The target is Structural protein P5, shown as a sequence that may be one domain of the protein.

Target sequence: MIPRGIRNNNPGNIRHGEKWQGLAKDQKDESFCTFETPEYGIRALCKIIKTYRNKYGLKTVKEIIDRFAPPVENDTKAYINHVANALDIEPTTEFDLNQDNLLILIKSIIKHENGIQPYSNETIIKGINMS

Starting binder, a nanobody, with residues numbered sequentially along the chain: EVQLLESGGGLVQPGGSLRLSCAASGRSVSGYNLAWFRQAPGKERELVSEIRDDGSTYYADSVKGRFTISRDNSKNTLYLQMNSLKPEDTAVYYCNAGRISDLTDYDYWGQGTLVTVSS

This is the structural model for those sequences.
Amino acid sequence: MIPRGIRNNNPGNIRHGEKWQGLAKDQKDESFCTFETPEYGIRALCKIIKTYRNKYGLKTVKEIIDRFAPPVENDTKAYINHVANALDIEPTTEFDLNQDNLLILIKSIIKHENGIQPYSNETIIKGINMS
Amino acid sequence: EVQLLESGGGLVQPGGSLRLSCAASGRSVSGYNLAWFRQAPGKERELVSEIRDDGSTYYADSVKGRFTISRDNSKNTLYLQMNSLKPEDTAVYYCNAGRISDLTDYDYWGQGTLVTVSS
């Protein structure tokens, strides 16, 4: 009933293998991390997106989503279009990772990953600012 | 920690092929994302391709269909097969082993190997 990523406080569905602040003591999901709070799960997602920009030079919705959700596992074209429409830009338009854009980007990723976006803007902004 | 050494670069004619290797030492690359970046003179370093520990891959649009990334964790080695080479592929190619993580931000780079594609 509750989507897996929401139940895990991991709305980006980040897989095991990395060390993250705010990982819950009990890791009950075999594939995906469990965070103590949704703010920590959102923080981890935001750090991933910032690293894509800062290390990998990925500056467009197409580039970010291609790396985040490779076509082998997903209908990545639909995902790209969903996120680009939320930002009101073309998938190949470079955009800045300011707070307004990150809020929209993260909300659209959460919606696509989980089917719902249940978090207040306040919660998401807290996760962004923690990153 | 992890030390990375690239090899296999050289001069090749357009349409030719090269295979780059990156030998890792010091510890296993298991658990790291392995990637090739390149930097042409006067240009920013760009991601060419990445292969994650789970075998999933990423390719820049400019190399899709021509380049193939692979890893062999038992030999602690990353490879890049480059086919149908073009002059715009001319660059220094860098091997990278890294993780996207909060608590350990280890990021290791090789010294690079030059690929020149010229007639």

Every structure and every change in binding described here is a computer prediction, and none has been confirmed by measurement.

## Variant 1: D107P

Q: Asp107 lies in the binder's CDR3, where it packs against the target's Lys55 and forms a salt bridge with it. What is the expected effect of D107P on binding, relative to the parent (the best design so far)?

A: It is expected to diminish binding, and by a large margin, so the parent stays. The model finds no dependable placement for Pro107, so no new contacts can be read. A likely reason is charge: proline cannot offer Lys55 a negative partner.

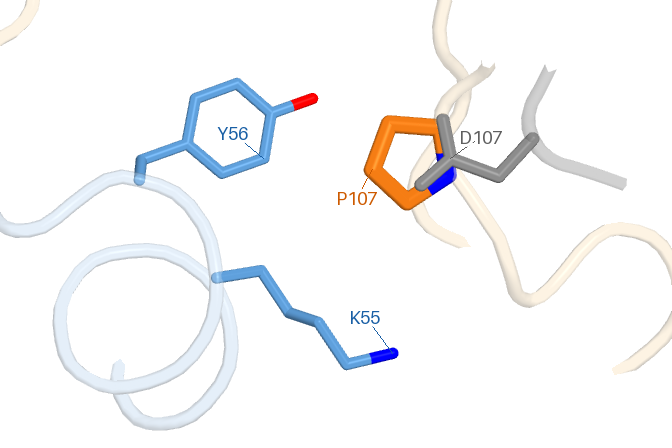
Close-up of D107P, with the old side chain in gray, the new one in orange, and the target's Lys55 and Tyr56 in blue. Each close-up shows one of several predicted models, with close polar atoms joined by dashes; some don't hold up in repeat predictions, and the text doesn't count them.

## Variant 2: R52F and I100V

Q: Arg52, in CDR2, packs on the target's Arg67 despite their like charges. Ile100, in CDR3, packs on the target's Ile48, Thr51 and Tyr52. If we make both swaps, does the binder hold onto the target any differently?

A: Yes, it is predicted to lose much of its hold, and the parent is kept. Neither new side chain gets a trustworthy position. Valine is smaller than isoleucine and may fill its spot less well, but the two swaps came together and neither can be blamed alone.

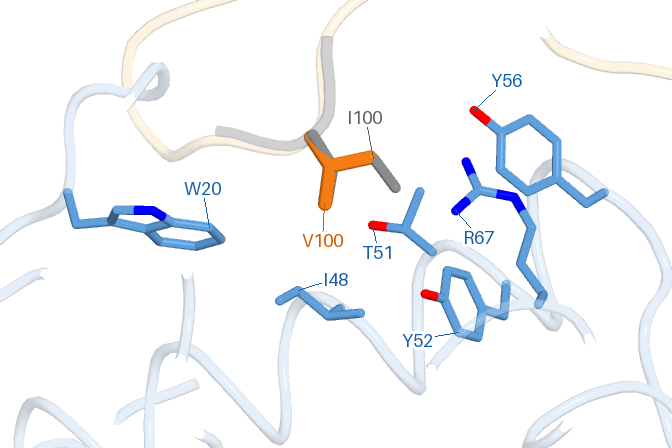
Close-up of I100V, with the target's Ile48, Thr51 and Tyr52 among the residues drawn.

## Variant 3: R99Y and L103T

Q: Two CDR3 residues change. Arg99 packs on the target's Glu18, forms a salt bridge with it, and hydrogen-bonds through its side chain to the backbone of Gly17. Leu103 packs on the target's Lys19. Should this variant bind worse than the parent?

A: Yes, it is predicted to bind worse, so the parent remains. Tyr99 still packs on Glu18 but loses the salt bridge and the hydrogen bond. Thr103 still packs on Lys19, while the binder's Glu50 no longer packs on the target's Arg67. The neutral tyrosine probably costs a favorable charge pairing, though the pair of swaps hides each one's share.

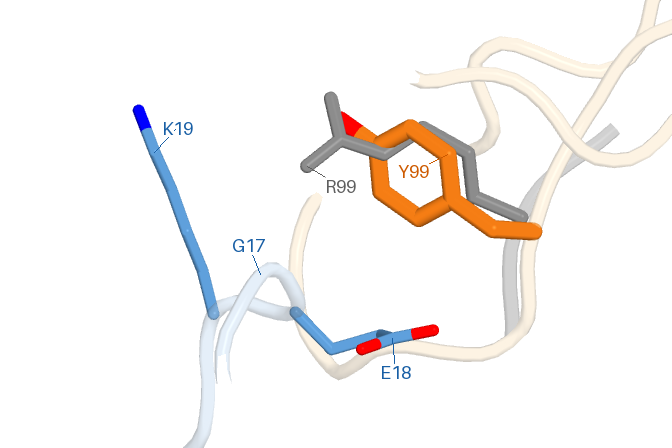
Close-up of R99Y beside the target's Gly17, Glu18 and Lys19.

## Variant 4: I100Q and D107R

Q: Ile100 packs on the target's Ile48, Thr51 and Tyr52, and Asp107 packs on Lys55 and pairs with its charge. Is the variant carrying both swaps going to bind the target worse?

A: Yes, far worse by prediction, and the parent is unchanged. The modelled interface is too uncertain to give new contacts. Arg107 would bring a positive charge toward the positive Lys55, which may contribute. How much comes from Gln100 is unknown.

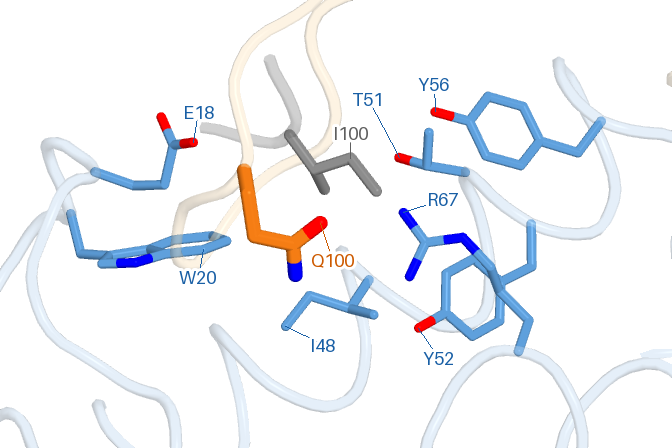
Close-up of I100Q laid onto the earlier design's pose, with the target's Ile48, Thr51 and Tyr52 among the residues drawn.

## Variant 5: I100R and D102E

Q: Ile100 has the same three packing partners as before. Asp102, also in CDR3, packs on the target's Trp20 and Gln21 and forms salt bridges with Arg43 and Lys47. Its side chain hydrogen-bonds to the backbone of Gln21, and its own backbone bonds with that of Lys19. Is this double variant an improvement over the parent?

A: No, it is predicted to be a large step backward, so the parent stands. No reliable contacts emerge for Arg100 or Glu102. Arginine's charge probably suits the mostly nonpolar surroundings of Ile100 poorly. Glutamate keeps the negative charge but is longer than aspartate, and its effect cannot be separated here.

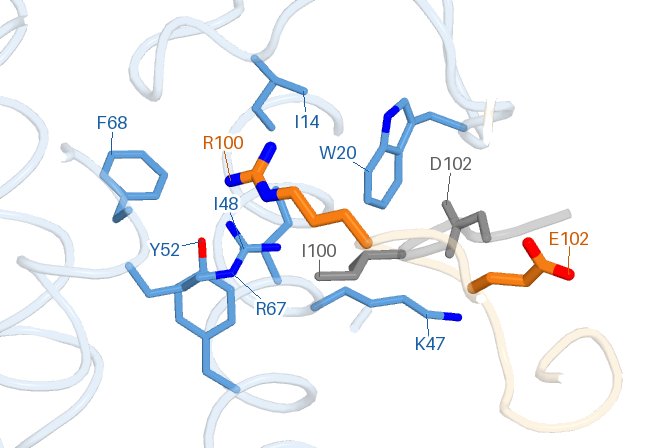
Close-up of I100R and D102E laid onto the earlier design's pose, with the target's Trp20, Lys47, Ile48 and Tyr52 among the residues drawn.

## Variant 6: R99I

Q: Arg99 packs on and pairs with the target's Glu18, and its side chain hydrogen-bonds to the backbone of Gly17. Does changing it alone to isoleucine make the binder stick better?

A: No, it is predicted to make binding worse, and the parent is retained. Ile99 still packs on Glu18, but the salt bridge and the hydrogen bond are gone. The binder's Ser101 also stops packing on Glu18. The likely reason is that isoleucine has no charge to offer Glu18.

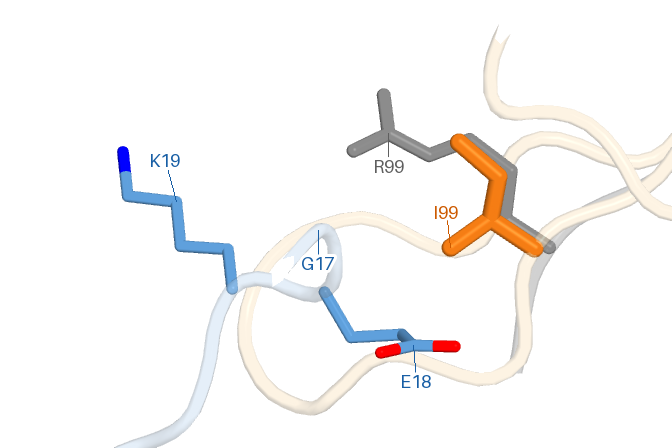
Close-up of R99I beside the target's Gly17, Glu18 and Lys19.

## Variant 7: G98P

Q: Gly98, in CDR3, only grazes the target's Lys55. What effect is G98P expected to have on binding?

A: It is expected to diminish binding severely, so the parent stays in place. Pro98 has no well-defined position in the model. So slight an old contact does not explain so large a loss. One possibility is that rigid proline suits this loop less well than flexible glycine.

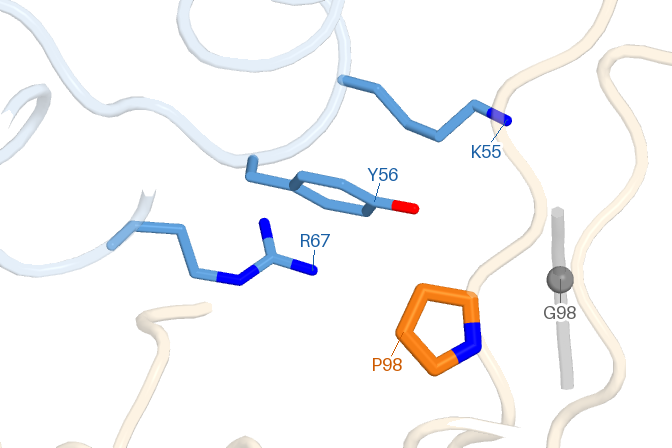
Close-up of G98P near the target's Lys55, Tyr56 and Arg67.

## Variant 8: G31S and E50R

Q: Gly31, in CDR1, has no steady contact with the target. Glu50, in CDR2, packs on the target's Tyr56 and Arg67, hydrogen-bonds to Tyr56 and forms a salt bridge with Arg67. With both swapped, does the binder hold on any differently?

A: Yes, it is predicted to lose hold badly, and the parent carries on. The new contacts cannot be assigned with confidence. Arg50 would set a positive charge against Arg67 where a negative one had been, a plausible cause, although G31S was not tested separately.

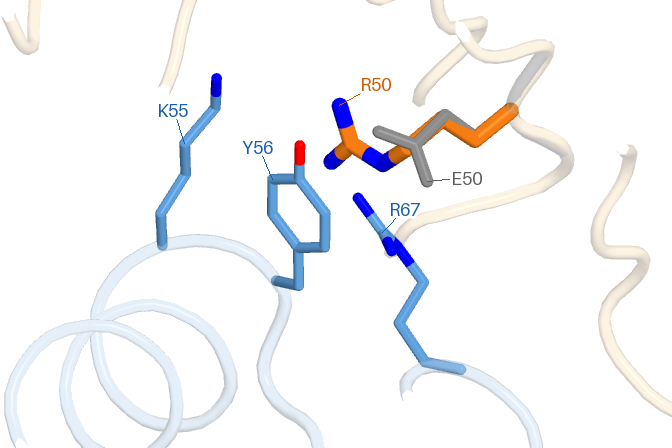
Close-up of E50R laid onto the earlier design's pose, with the target's Lys55, Tyr56 and Arg67.

## Variant 9: R52Y

Q: Arg52 packs on the target's Arg67, with two positive charges close together. Should the R52Y variant bind worse than the parent?

A: Yes, much worse by prediction, so Arg52 stays. Tyr52 has no settled place in the model. The contacts do not explain this: removing a like charge might have been expected to help.

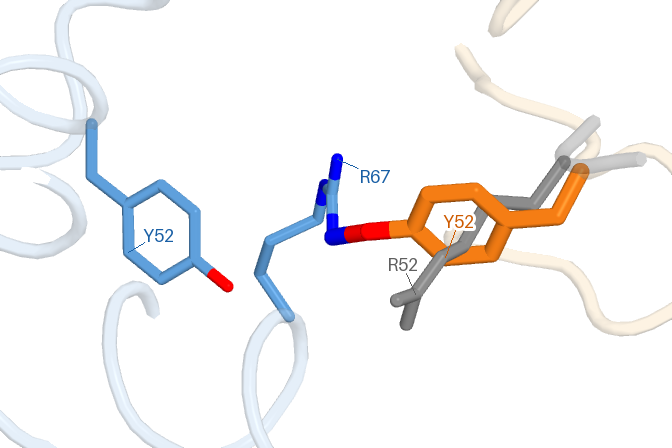
Close-up of the binder's R52Y with the target's Tyr52 and Arg67.

## Variant 10: S101I

Q: Ser101, in CDR3, packs on the target's Glu18, and its side chain hydrogen-bonds to the backbone of Lys19. Is the S101I variant going to bind the target worse?

A: Yes, far worse by prediction, and the parent keeps Ser101. Ile101 makes only a marginal contact with the target's Lys47. Next to it, Asp102 loses its backbone-to-backbone hydrogen bond with Lys19, though the backbone of Ile100 gains one to Glu18. Isoleucine's bulk is the likely problem at this close-fitting position.

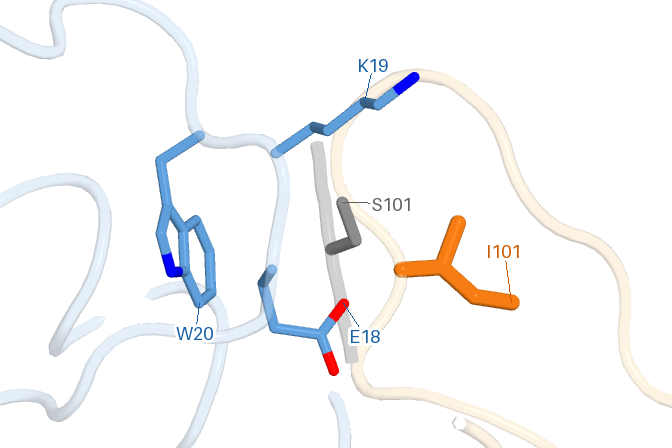
Close-up of S101I beside the target's Glu18, Lys19 and Trp20.

## Variant 11: Y106D

Q: Tyr106 sits in CDR3 without any steady contact with the target. Is the Y106D variant an improvement over the parent?

A: Yes, it is predicted to be an improvement, and Asp106 is carried into the new parent. Asp106 makes no steady contact either, and Arg99 loses its hydrogen bond to the backbone of the target's Gly17. The contacts therefore do not explain the gain.

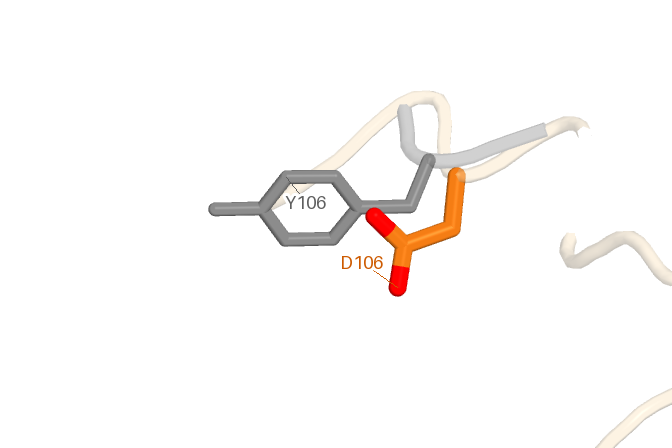
Close-up of Y106D, with no target residue close enough to be drawn.

## Variant 12: E50Y and Y58W

Q: Glu50 packs on the target's Tyr56 and Arg67, with a hydrogen bond to the first and a salt bridge to the second. Tyr58, also in CDR2, packs on the target's Leu58, Asp66 and Arg67. Does swapping both make the binder stick better?

A: No, it is predicted to make binding much worse, so the parent, with Asp106, stays. Neither aromatic side chain is placed convincingly. Losing the negative charge opposite Arg67 is a likely factor, but this variant cannot say what Y58W does alone.

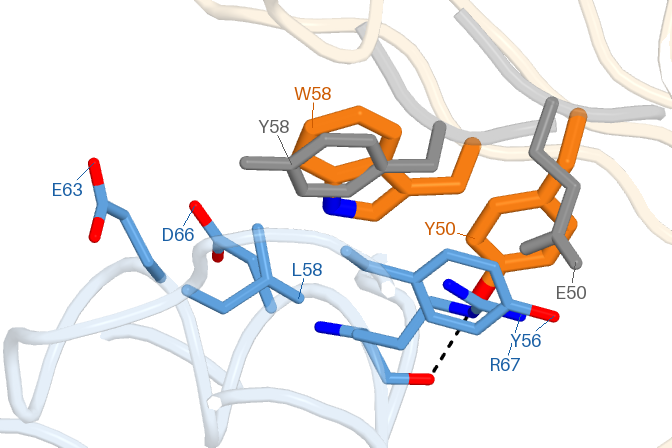
Close-up of E50Y and Y58W near the target's Tyr56, Leu58, Asp66 and Arg67.

## Variant 13: S56H and S101G

Q: Ser56, in CDR2, has no steady contact with the target. Ser101 packs on the target's Glu18, its side chain hydrogen-bonds to the backbone of Lys19, and its backbone hydrogen-bonds to Lys47. What is the expected effect of making both swaps?

A: The pair is expected to enhance binding, and both swaps join the parent. His56 now packs on the target's Pro70, and the backbones of Gly101 and Ile100 each hydrogen-bond to Glu18. In exchange, Arg52 loses a hydrogen bond to the backbone of Arg67, Arg99 stops packing on Glu18, and Ile100 stops packing on Thr51. The larger histidine's reach to Pro70 may help, but the credit cannot be divided.

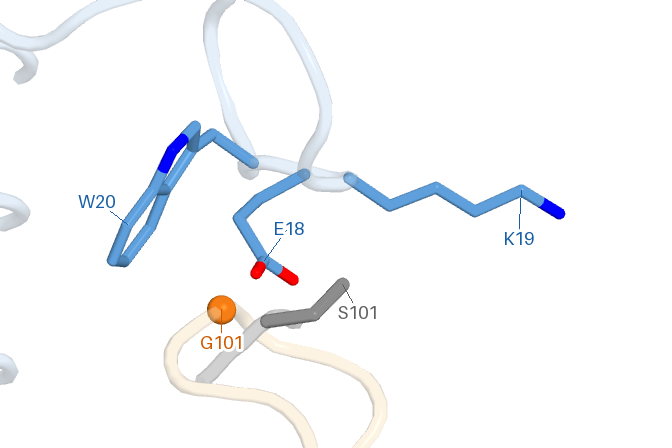
Close-up of S101G beside the target's Glu18, Lys19 and Trp20.

## Variant 14: E50Y

Q: Glu50 still packs on the target's Tyr56 and Arg67, hydrogen-bonding to the first and pairing with the charge of the second. If E50Y is made alone, does the binder hold on any differently?

A: Yes, it is predicted to lose a great deal of hold, so Glu50 is kept. Tyr50 packs only on Arg67, without the salt bridge or any contact with Tyr56. Ile100 regains packing on Thr51, evidently not enough to compensate. The lost charge pairing is the likely reason.

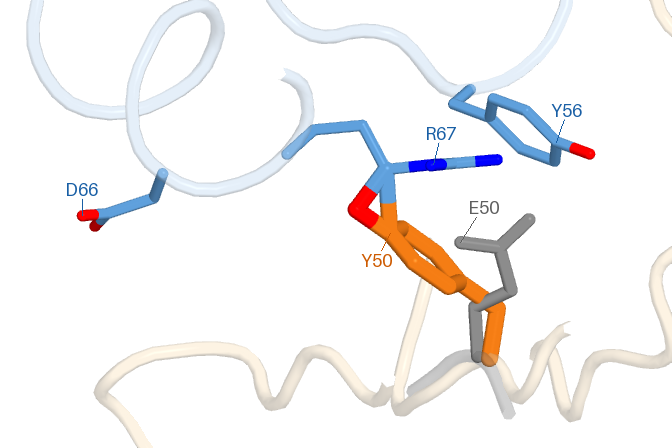
Close-up of E50Y near the target's Tyr56, Asp66 and Arg67.

## Variant 15: N96H and G98L

Q: Asn96, in CDR3, hydrogen-bonds to the target's Lys55, which Gly98 just grazes. Should the variant with both swaps bind worse than the parent?

A: No, it should bind better by prediction, and both swaps are carried forward. His96 packs on the target's Tyr56 in place of the old hydrogen bond, and Leu98 packs on Lys55 and Tyr56. Ile100 gains packing on Thr51 and Tyr52. The backbone of Gly101 now hydrogen-bonds to Lys47, while it and Ile100 lose theirs to Glu18, and Phe37 stops packing on Lys55. Larger side chains probably cover Tyr56 better, though the two swaps are not separated.

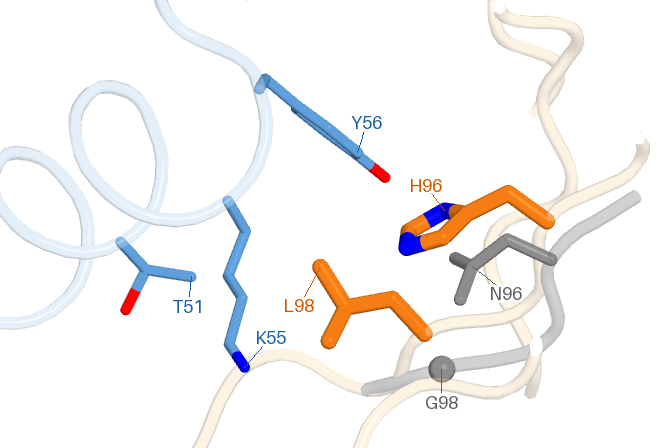
Close-up of N96H and G98L beside the target's Thr51, Lys55 and Tyr56.

## Variant 16: L103K

Q: Leu103, in CDR3, packs on the target's Lys19. Is the L103K variant going to bind the target worse?

A: Yes, worse by prediction, so the parent keeps Leu103. Lys103 has no steady contact with the target, and His96 stops packing on Tyr56. Like charges on Lys103 and Lys19 probably disfavor the old packing.

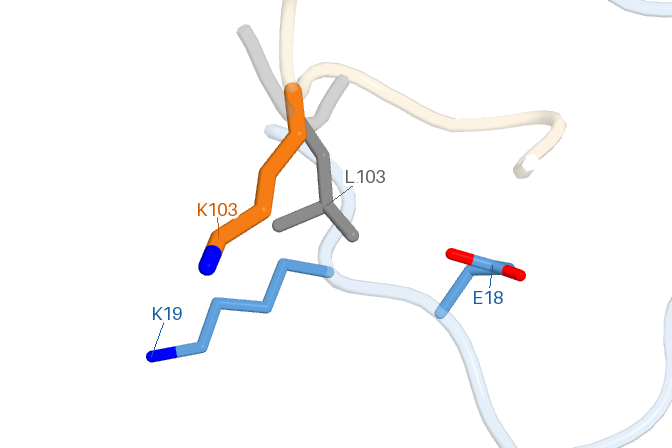
Close-up of L103K beside the target's Glu18 and Lys19.

## Variant 17: R52K and I100L

Q: Arg52 packs on the like-charged Arg67 of the target, and Ile100 packs on the target's Ile48, Thr51 and Tyr52. Is this double variant an improvement over the parent?

A: No, it is predicted to be a step backward, and the parent remains. Lys52 keeps the same kind of contact with Arg67. Leu100 packs on Glu18 and Thr51 but loses Ile48 and Tyr52. Its backbone and that of Gly101 gain hydrogen bonds to Glu18, while Gly101 loses its bond to Lys47. Leucine's different shape may fit less well, though R52K could also contribute.

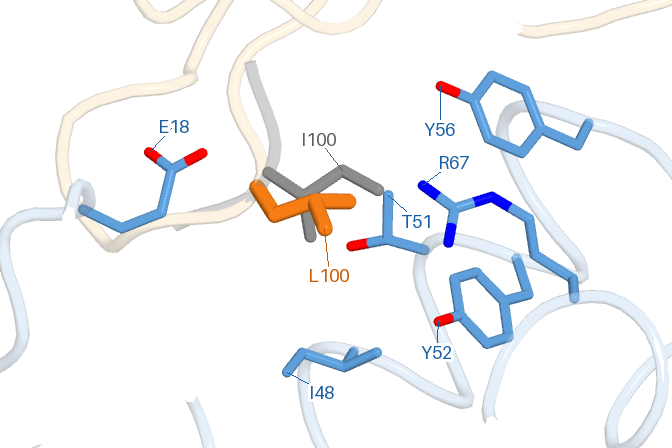
Close-up of I100L, with the target's Glu18, Ile48, Thr51 and Tyr52 among the residues drawn.

## The best design

The overall best is the last parent, carrying S56H, N96H, G98L, S101G and Y106D, and it is predicted to bind far better than the starting binder.

Final binder sequence: EVQLLESGGGLVQPGGSLRLSCAASGRSVSGYNLAWFRQAPGKERELVSEIRDDGHTYYADSVKGRFTISRDNSKNTLYLQMNSLKPEDTAVYYCHALRIGDLTDDDYWGQGTLVTVSS

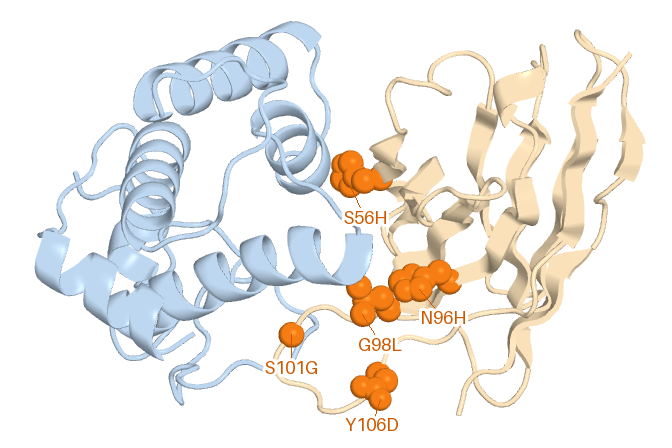
The whole final complex, with the target in pale blue, the binder in pale orange, and the side chains that differ from the start as orange spheres.

## What this target wants from a binder

The predictions favor charges that complement the target's. Position 50 needs a negative side chain facing Arg67, and tyrosine fails there even alone. Position 99 favors a positive one for Glu18, and position 107 a negative one for Lys55. Asp102 makes many contacts and seems worth keeping, though its only swap came with another.

Position 100 favors isoleucine against Ile48, Thr51 and Tyr52. Valine, leucine, glutamine and arginine all accompany losses, but always beside a second swap. Leucine at 103 suits Lys19 better than lysine does.

At 101, small seems best: isoleucine fails alone, while glycine appears in a winning pair. Histidine at 96 and leucine at 98 together favor Tyr56, and histidine at 56 may add contact with Pro70.

Avoid proline at 98 and 107, and aromatic residues at 52, where arginine is favored for reasons the contacts do not show. Aspartate at 106 helps by prediction, also without a visible cause.